# Mutating a minibinder against a tetratricopeptide repeat protein

The target is a tetratricopeptide repeat protein from Candidatus Peregrinibacteria.

Target sequence: MMAERAPQDVSATDVEIECLQEHLRAVYGDSERGGPVLARLGDALCQAGRLQEALGRYEAAAGHLRTTNQMHEHDDVLRRISEVRELLRKRQSTPGQTIEEGAE

Starting binder: SNEIKVDIYDMLEVSMESVEKPDSKKAKNSLKEKKKTIKRAKGNPQYTKPLKMFLMMTKIAISKAENMPDSEEREELLEVLEEEKEALEEALA

Here is the predicted structure of the unmutated complex.
């Protein structure tokens, strides 16, 4: 059940998200490095249950990965996008488990 | 310059990758360069946050490696990651 999470696992994922955000800032303007970092940030956000945010990071990653011709990683990210969209669709149709999207 | 900062973030990602796709030889081969970079960053305030994040990620990687099934690969990864952790702790002391 997703209602109960180990505090240790949540804390570690939050640290990973923060590290990836700092990594992303450090590689600003470098699309070749930025694509993979965005993809890993999407993965960490998924692990934290922040699916709408993860989708945004994956979509940005896909753009960078395509532009820099990193096609194996690009194809992996497209698969992740499809998986996250399906999870979001299922959550919206599952009674009692609605996660509100960001205000903007 | 930002080169050392970017290297620190690249290296912490390598540490996480070494437990996600276990490869103790790659982990051992990268340790020497990690230690050099950590020493170059030591004592410079602009690298304190990157080094602290590297230490936190190394601790997470150690935890993940501890959850691996018992194996020579697991032991070798833990040895490398503990050396990395010690170097980071020394640099941040």
């Amino acid at each position: 059940m997703m209602a109960e999470r180990a505090p240790q696992d949540v804390s570690a994922t939050d640290v990973e998200i923060e590290c990836l955000q700092e990594h992303l800032r450090a590689v600003y303007g470098d699309s070749e490095r930025g694509g993979p970092v965005l993809a890993r940030l999407g993965d960490a956000l998924c692990q934290a249950g922040r699916l709408q945010e993860a989708l945004g990071r994956y979509e940005a990653a896909a753009g960078h990965l395509r532009t820099t011709n990193q096609m194996h990683e690009h194809d992996d990210v497209l698969r992740r996008i499809s998986e996250v969209r399906e999870l979001l669709r299922k959550r919206q149709s599952t009674p009692g488990q609605t996660i509100e999207e960001g205000a903007e | 310059s930002n080169e050392i900062k970017v290297d620190i973030y690249d290296m912490l990602e390598v540490s996480m990758e070494s437990v996600e796709k276990p490869d103790s030889k790659k982990a051992k081969n990268s340790l020497k360069e990690k230690k050099k970079t950590i020493k170059r960053a030591k004592g410079n305030p602009q690298y304190t946050k990157p080094l602290k994040m590297f230490l936190m990620m190394t601790k997470i990687a150690i935890s993940k490696a501890e959850n691996m099934p018992d194996s020579e690969e697991r032991e070798e990864l833990l040895e490398v990651l503990e050396e990395e952790k010690e170097a980071l702790e020394e640099a941040l002391a």

All structures and binding outcomes here are computed predictions, and none has been measured.

## Round 1: Tyr9Glu + Glu20Lys

Q: What affinity change is expected from Tyr9Glu + Glu20Lys?

A: A large predicted decrease. Binder Tyr9, on helix 1, packs against target Glu22, His23 and Ala26, while binder Glu20 lies near the like-charged target Glu16. The variant has no reliable pose, but trading a ring for an acid beside target Glu22 plausibly costs more than lysine could recover.

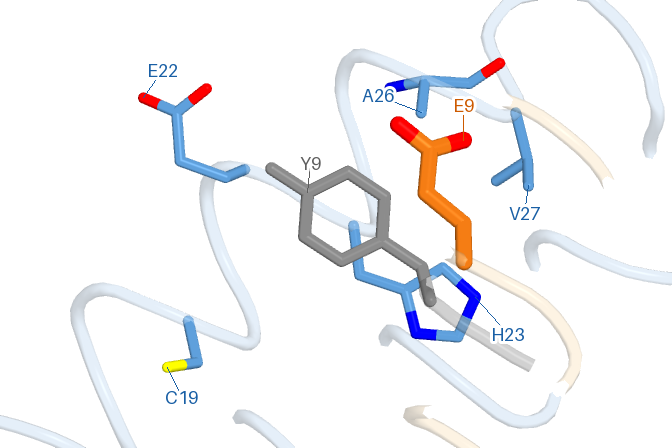
Tyr9Glu, laid onto the earlier pose near target Glu22, His23 and Ala26, with the old side chain gray, the new orange and target residues blue. In every panel, a dashed line is a polar contact in that particular model; the discussion ignores those that don't recur across predictions.

## Round 2: Tyr9Leu + Asp10Asn

Q: Does Tyr9Leu + Asp10Asn impair binding?

A: Yes, predicted binding suffers badly, and the binder cannot be placed confidently. Binder Asp10 hydrogen-bonds to target His23 and forms a salt bridge with target Arg33. Asparagine lacks that charge and leucine lacks tyrosine's flat ring; either loss could matter.

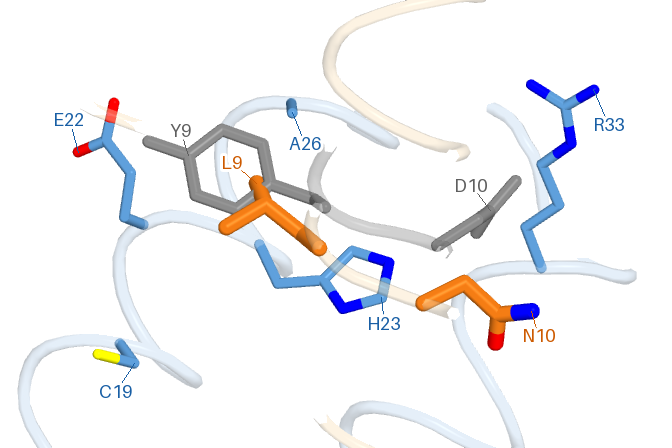
Tyr9Leu + Asp10Asn near target Glu22, His23, Ala26 and Arg33.

## Round 3: Tyr9Phe + Met57Phe

Q: Would Tyr9Phe + Met57Phe make a stronger or a weaker candidate?

A: Much weaker, the prediction suggests, again without a dependable pose. Position 9 loses only a hydroxyl. On helix 3, however, a rigid ring replaces the flexible Met57 lying against target Glu16 and Cys19, and may not fit.

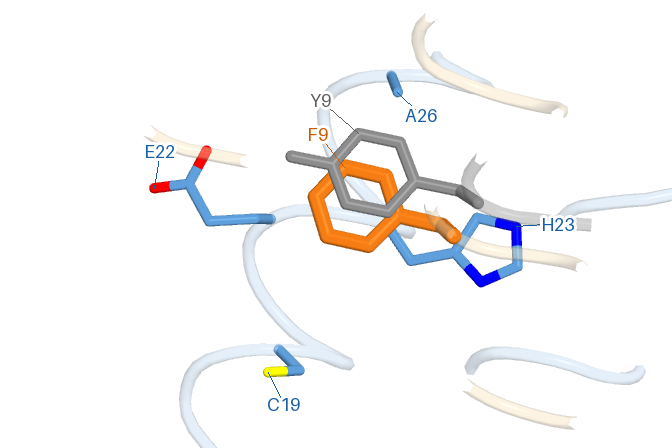
Tyr9Phe near target Cys19, Glu22, His23 and Ala26.

## Round 4: Glu20Ala

Q: Could you tell me whether Glu20Ala is likely to hurt the interaction?

A: No, predicted binding stays about the same. Alanine removes the like-charge pairing with target Glu16 but makes no lasting contact, so that repulsion seems to cost little. The starting design remains the running best.

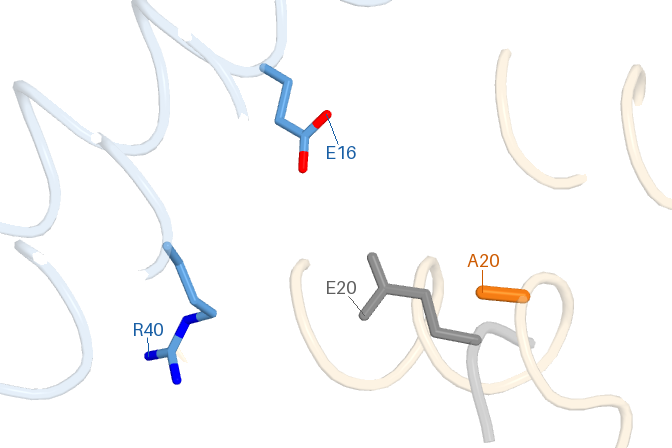
Glu20Ala near target Glu16 and Arg40.

## Round 5: Tyr9Phe + Glu13Met

Q: What would you expect from Tyr9Phe + Glu13Met?

A: Expect stronger binding, probably. Binder Phe9 keeps tyrosine's contacts. Met13 gives up glutamate's salt bridge to target Arg40 but still packs against it and target Leu20. Both mutations may bury more nonpolar surface, and both enter the running best. In hindsight, Met57Phe is the likelier culprit in round 3.

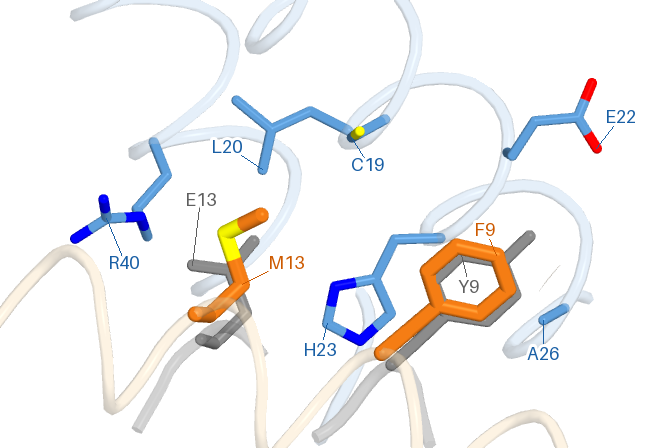
Tyr9Phe + Glu13Met near target Leu20, Glu22, His23, Ala26 and Arg40.

## Round 6: Asp10Glu + Val14Ile

Q: Would Asp10Glu + Val14Ile compromise the binder's hold?

A: Unlikely; the hold is predicted to tighten. Binder Glu10 loses the hydrogen bond to target His23 but keeps the bridge to target Arg33, perhaps reaching it more comfortably. Position 14 makes no steady target contact before or after. Neither mutation can claim the credit alone, and both carry forward.

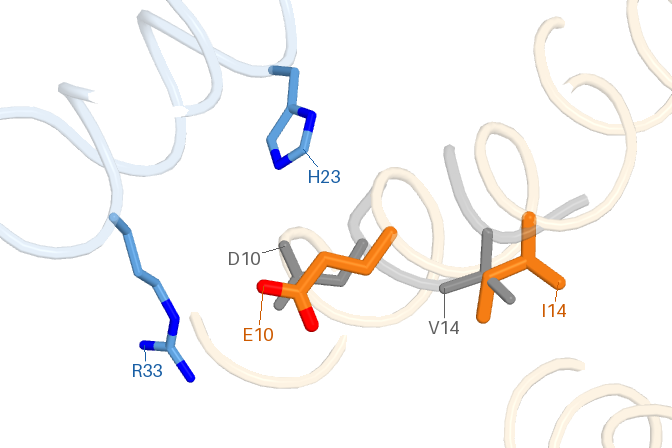
Asp10Glu + Val14Ile, with target His23 and Arg33.

## Round 7: Met13His + Glu20Trp

Q: How is affinity expected to change with Met13His + Glu20Trp?

A: It falls steeply in the prediction. Binder His13 keeps target Arg40 but loses target Leu20. Trp20 leaves target Glu16 to lie against target Arg5, and binder Lys64 gains a bridge to target Asp9. Polar histidine may fill methionine's place poorly, or the bulky tryptophan may shift the binder.

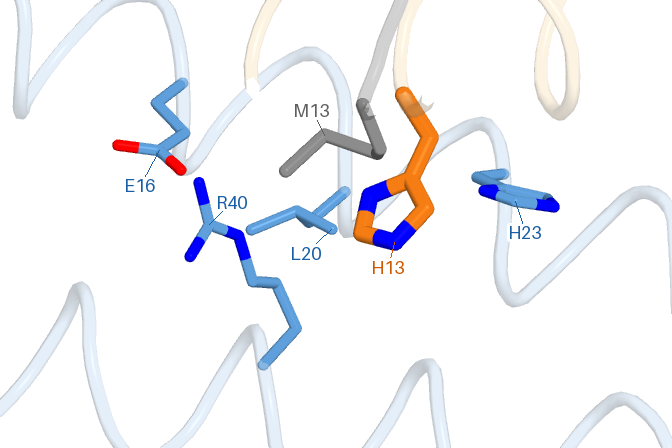
Met13His near target Leu20, His23 and Arg40.

## Round 8: Lys64Arg + Glu73Asp

Q: Does Lys64Arg + Glu73Asp impair binding?

A: No, predicted binding is essentially intact. Both swaps preserve charge at binder positions with no steady target contact, and Arg64 merely grazes target Ala12. Neither is kept.

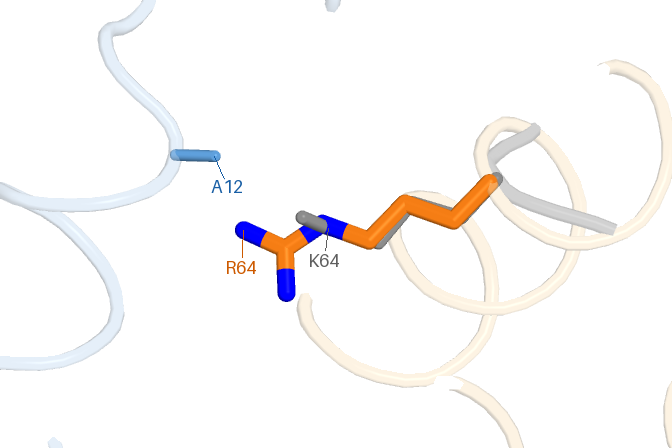
Lys64Arg near target Ala12.

## Round 9: Leu31Ile + Ile60Tyr

Q: Is Leu31Ile + Ile60Tyr a stronger or a weaker candidate?

A: Weaker, by prediction. Binder position 31, on helix 2, stays off the target. Ile60, on helix 3, covers target Ala12 and Val15, whereas tyrosine retains only Ala12. Binder Leu12 gains target Cys19 and binder Lys49 bridges to target Glu18, but binder Val6 loses target Arg33 and Phe9 loses target Ala26. An oversized ring may be tilting the interface.

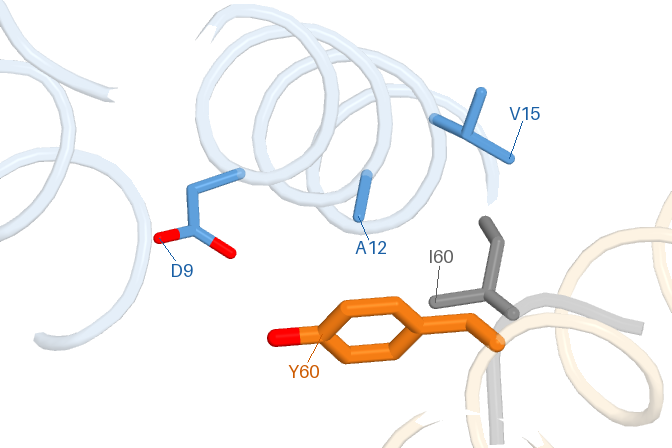
Ile60Tyr near target Asp9, Ala12 and Val15.

## Round 10: Glu3Lys + Pro22Gly + Lys26Arg

Q: Could you say whether Glu3Lys + Pro22Gly + Lys26Arg is likely to hurt?

A: No, it is predicted to help. Binder position 3 loses a salt bridge to target Arg33, while binder positions 22, in a loop, and 26, on helix 2, never settle against the target. The contacts do not explain the gain. All three join the running best.

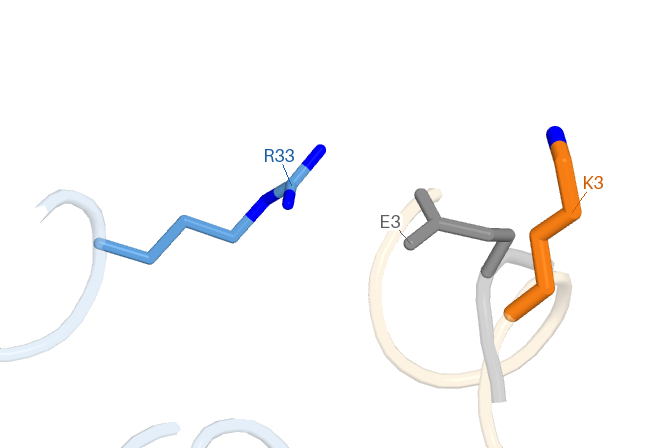
Glu3Lys near target Arg33.

## Round 11: Leu12Ile

Q: What would you expect if Leu12Ile were applied?

A: Probably stronger binding, according to the model. Binder Leu12 only brushes target Cys19, but isoleucine packs against it. Binder Phe9 now reaches that cysteine too, and Met13 shifts from target Leu20 to His23. Branching closer to the backbone apparently gives a snugger fit, and this becomes the running best.

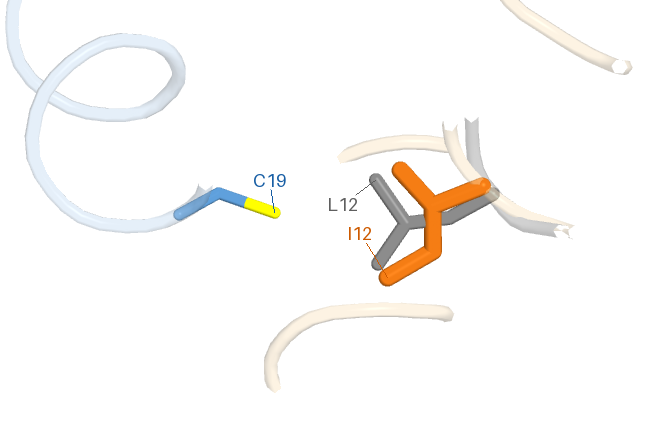
Leu12Ile beside target Cys19.

## Round 12: Val6Thr + Phe9Met

Q: Would Val6Thr + Phe9Met compromise the hold?

A: Yes, severely, in the prediction. Binder Val6 rests on target Ala26 and Val27, which the more polar threonine hardly reaches. Met9 keeps target Cys19, Glu22 and His23 but loses Ala26. Thinner cover over this nonpolar patch seems to outweigh a new bridge from binder Lys64 to target Glu16.

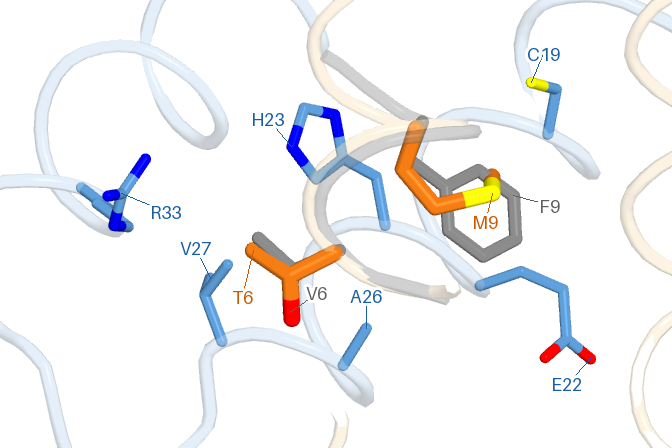
Val6Thr + Phe9Met near target Cys19, His23, Ala26 and Val27.

## Round 13: Phe9Leu

Q: What is the expected affinity change for Phe9Leu?

A: A predicted decrease. Leucine holds target Glu22 and His23 but loses Cys19 and Ala26. Binder Glu10 gains packing against target His23, while binder Lys49 loses its bridge to target Glu22. Being nonpolar is apparently not enough: the site seems to need the ring's breadth.

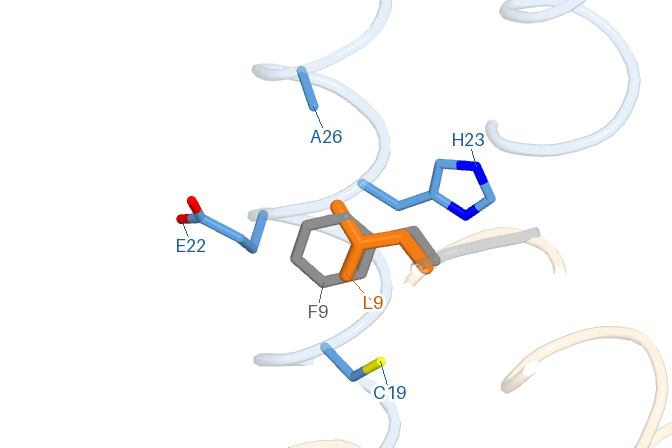
Phe9Leu near target Cys19, Glu22, His23 and Ala26.

## Round 14: Val6Lys + Phe9Leu

Q: Does Val6Lys + Phe9Leu impair binding?

A: Yes, predicted binding drops sharply. Leu9 loses the same contacts as before. Binder Lys6 abandons target Val27 and only skims Ala26, though binder Lys5 gains a bridge to target Glu22. Since Phe9Leu alone costs less, Val6Lys appears to add harm, probably by bringing charge to a nonpolar patch.

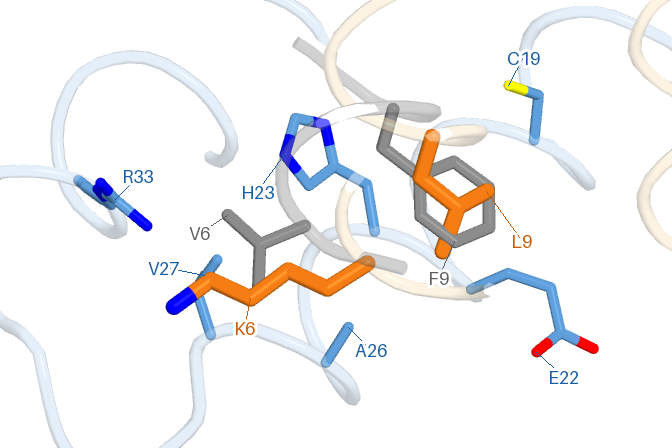
Val6Lys + Phe9Leu near target His23, Ala26, Val27 and Arg33.

## Round 15: Phe9Glu + Glu17Asp

Q: Would Phe9Glu + Glu17Asp be a stronger or a weaker candidate?

A: Far weaker, the model indicates, with no trustworthy pose. Binder position 9 trades its ring for an acid, and shortening binder Glu17 may strain its salt bridge to target Arg40. This pair cannot separate those effects.

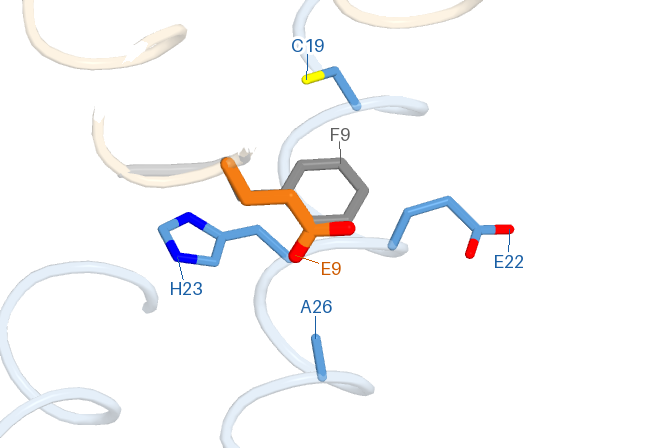
Phe9Glu near target Cys19, Glu22, His23 and Ala26.

## Round 16: Phe9Glu

Q: Could you tell me whether Phe9Glu alone is likely to hurt?

A: Yes, the predicted harm is large. Glutamate retains only target His23. Binder Val6 loses target Val27 and binder Met53 loses target Glu22, although binder Lys64 bridges to target Glu16. Lost packing and repulsion from target Glu22 are likely causes, and this mutation could account for round 15 by itself.

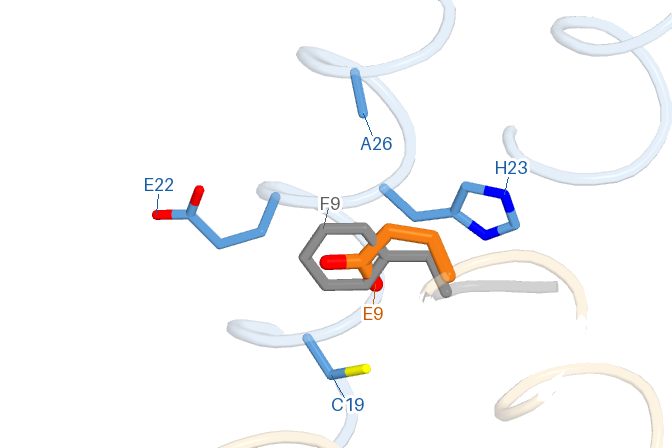
Phe9Glu alone, with target Cys19, Glu22, His23 and Ala26.

## What this target wants from a binder

The overall best is the round 11 design, carrying Glu3Lys + Tyr9Phe + Asp10Glu + Leu12Ile + Glu13Met + Val14Ile + Pro22Gly + Lys26Arg. Its interface is confidently modelled, and its predicted binding is far better than at the start.

Final binder: SNKIKVDIFEMIMISMESVEKGDSKRAKNSLKEKKKTIKRAKGNPQYTKPLKMFLMMTKIAISKAENMPDSEEREELLEVLEEEKEALEEALA

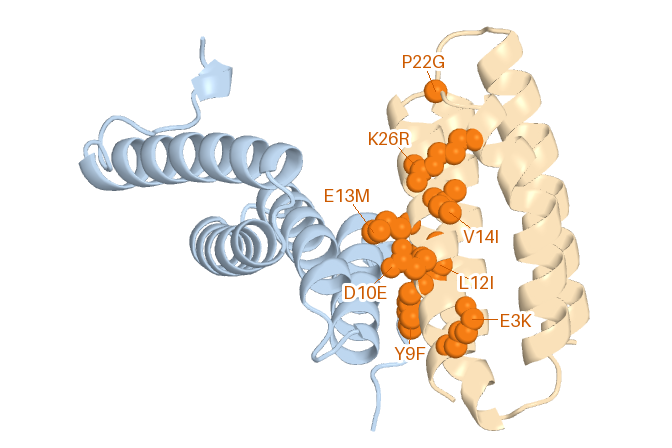
The final complex, with the target pale blue, the binder pale orange and side chains that differ from the start as orange spheres.

The predictions favor close nonpolar packing from binder helices 1 and 3. On helix 1, they favor Phe9 spanning target Cys19, Glu22, His23 and Ala26, with Val6 on target Ala26 and Val27, Ile12 on target Cys19, and Met13 against target His23 and Arg40. On helix 3, Met53, Met56, Met57 and Ile60 cover the target helix from Ala12 to Glu22, though positions 53 and 56 were never varied.

Around this core, binder Glu10 pairs with target Arg33, binder Glu17 and Glu20 with target Arg40, and binder Lys49 with target Glu22. Added salt bridges do not rescue variants that lose packing.

The predictions argue most directly against leucine or glutamate at position 9, and against lysine at 6. From paired mutations only, they also caution against threonine at 6, methionine at 9, histidine at 13, and bulky rings at 20, 57 and 60.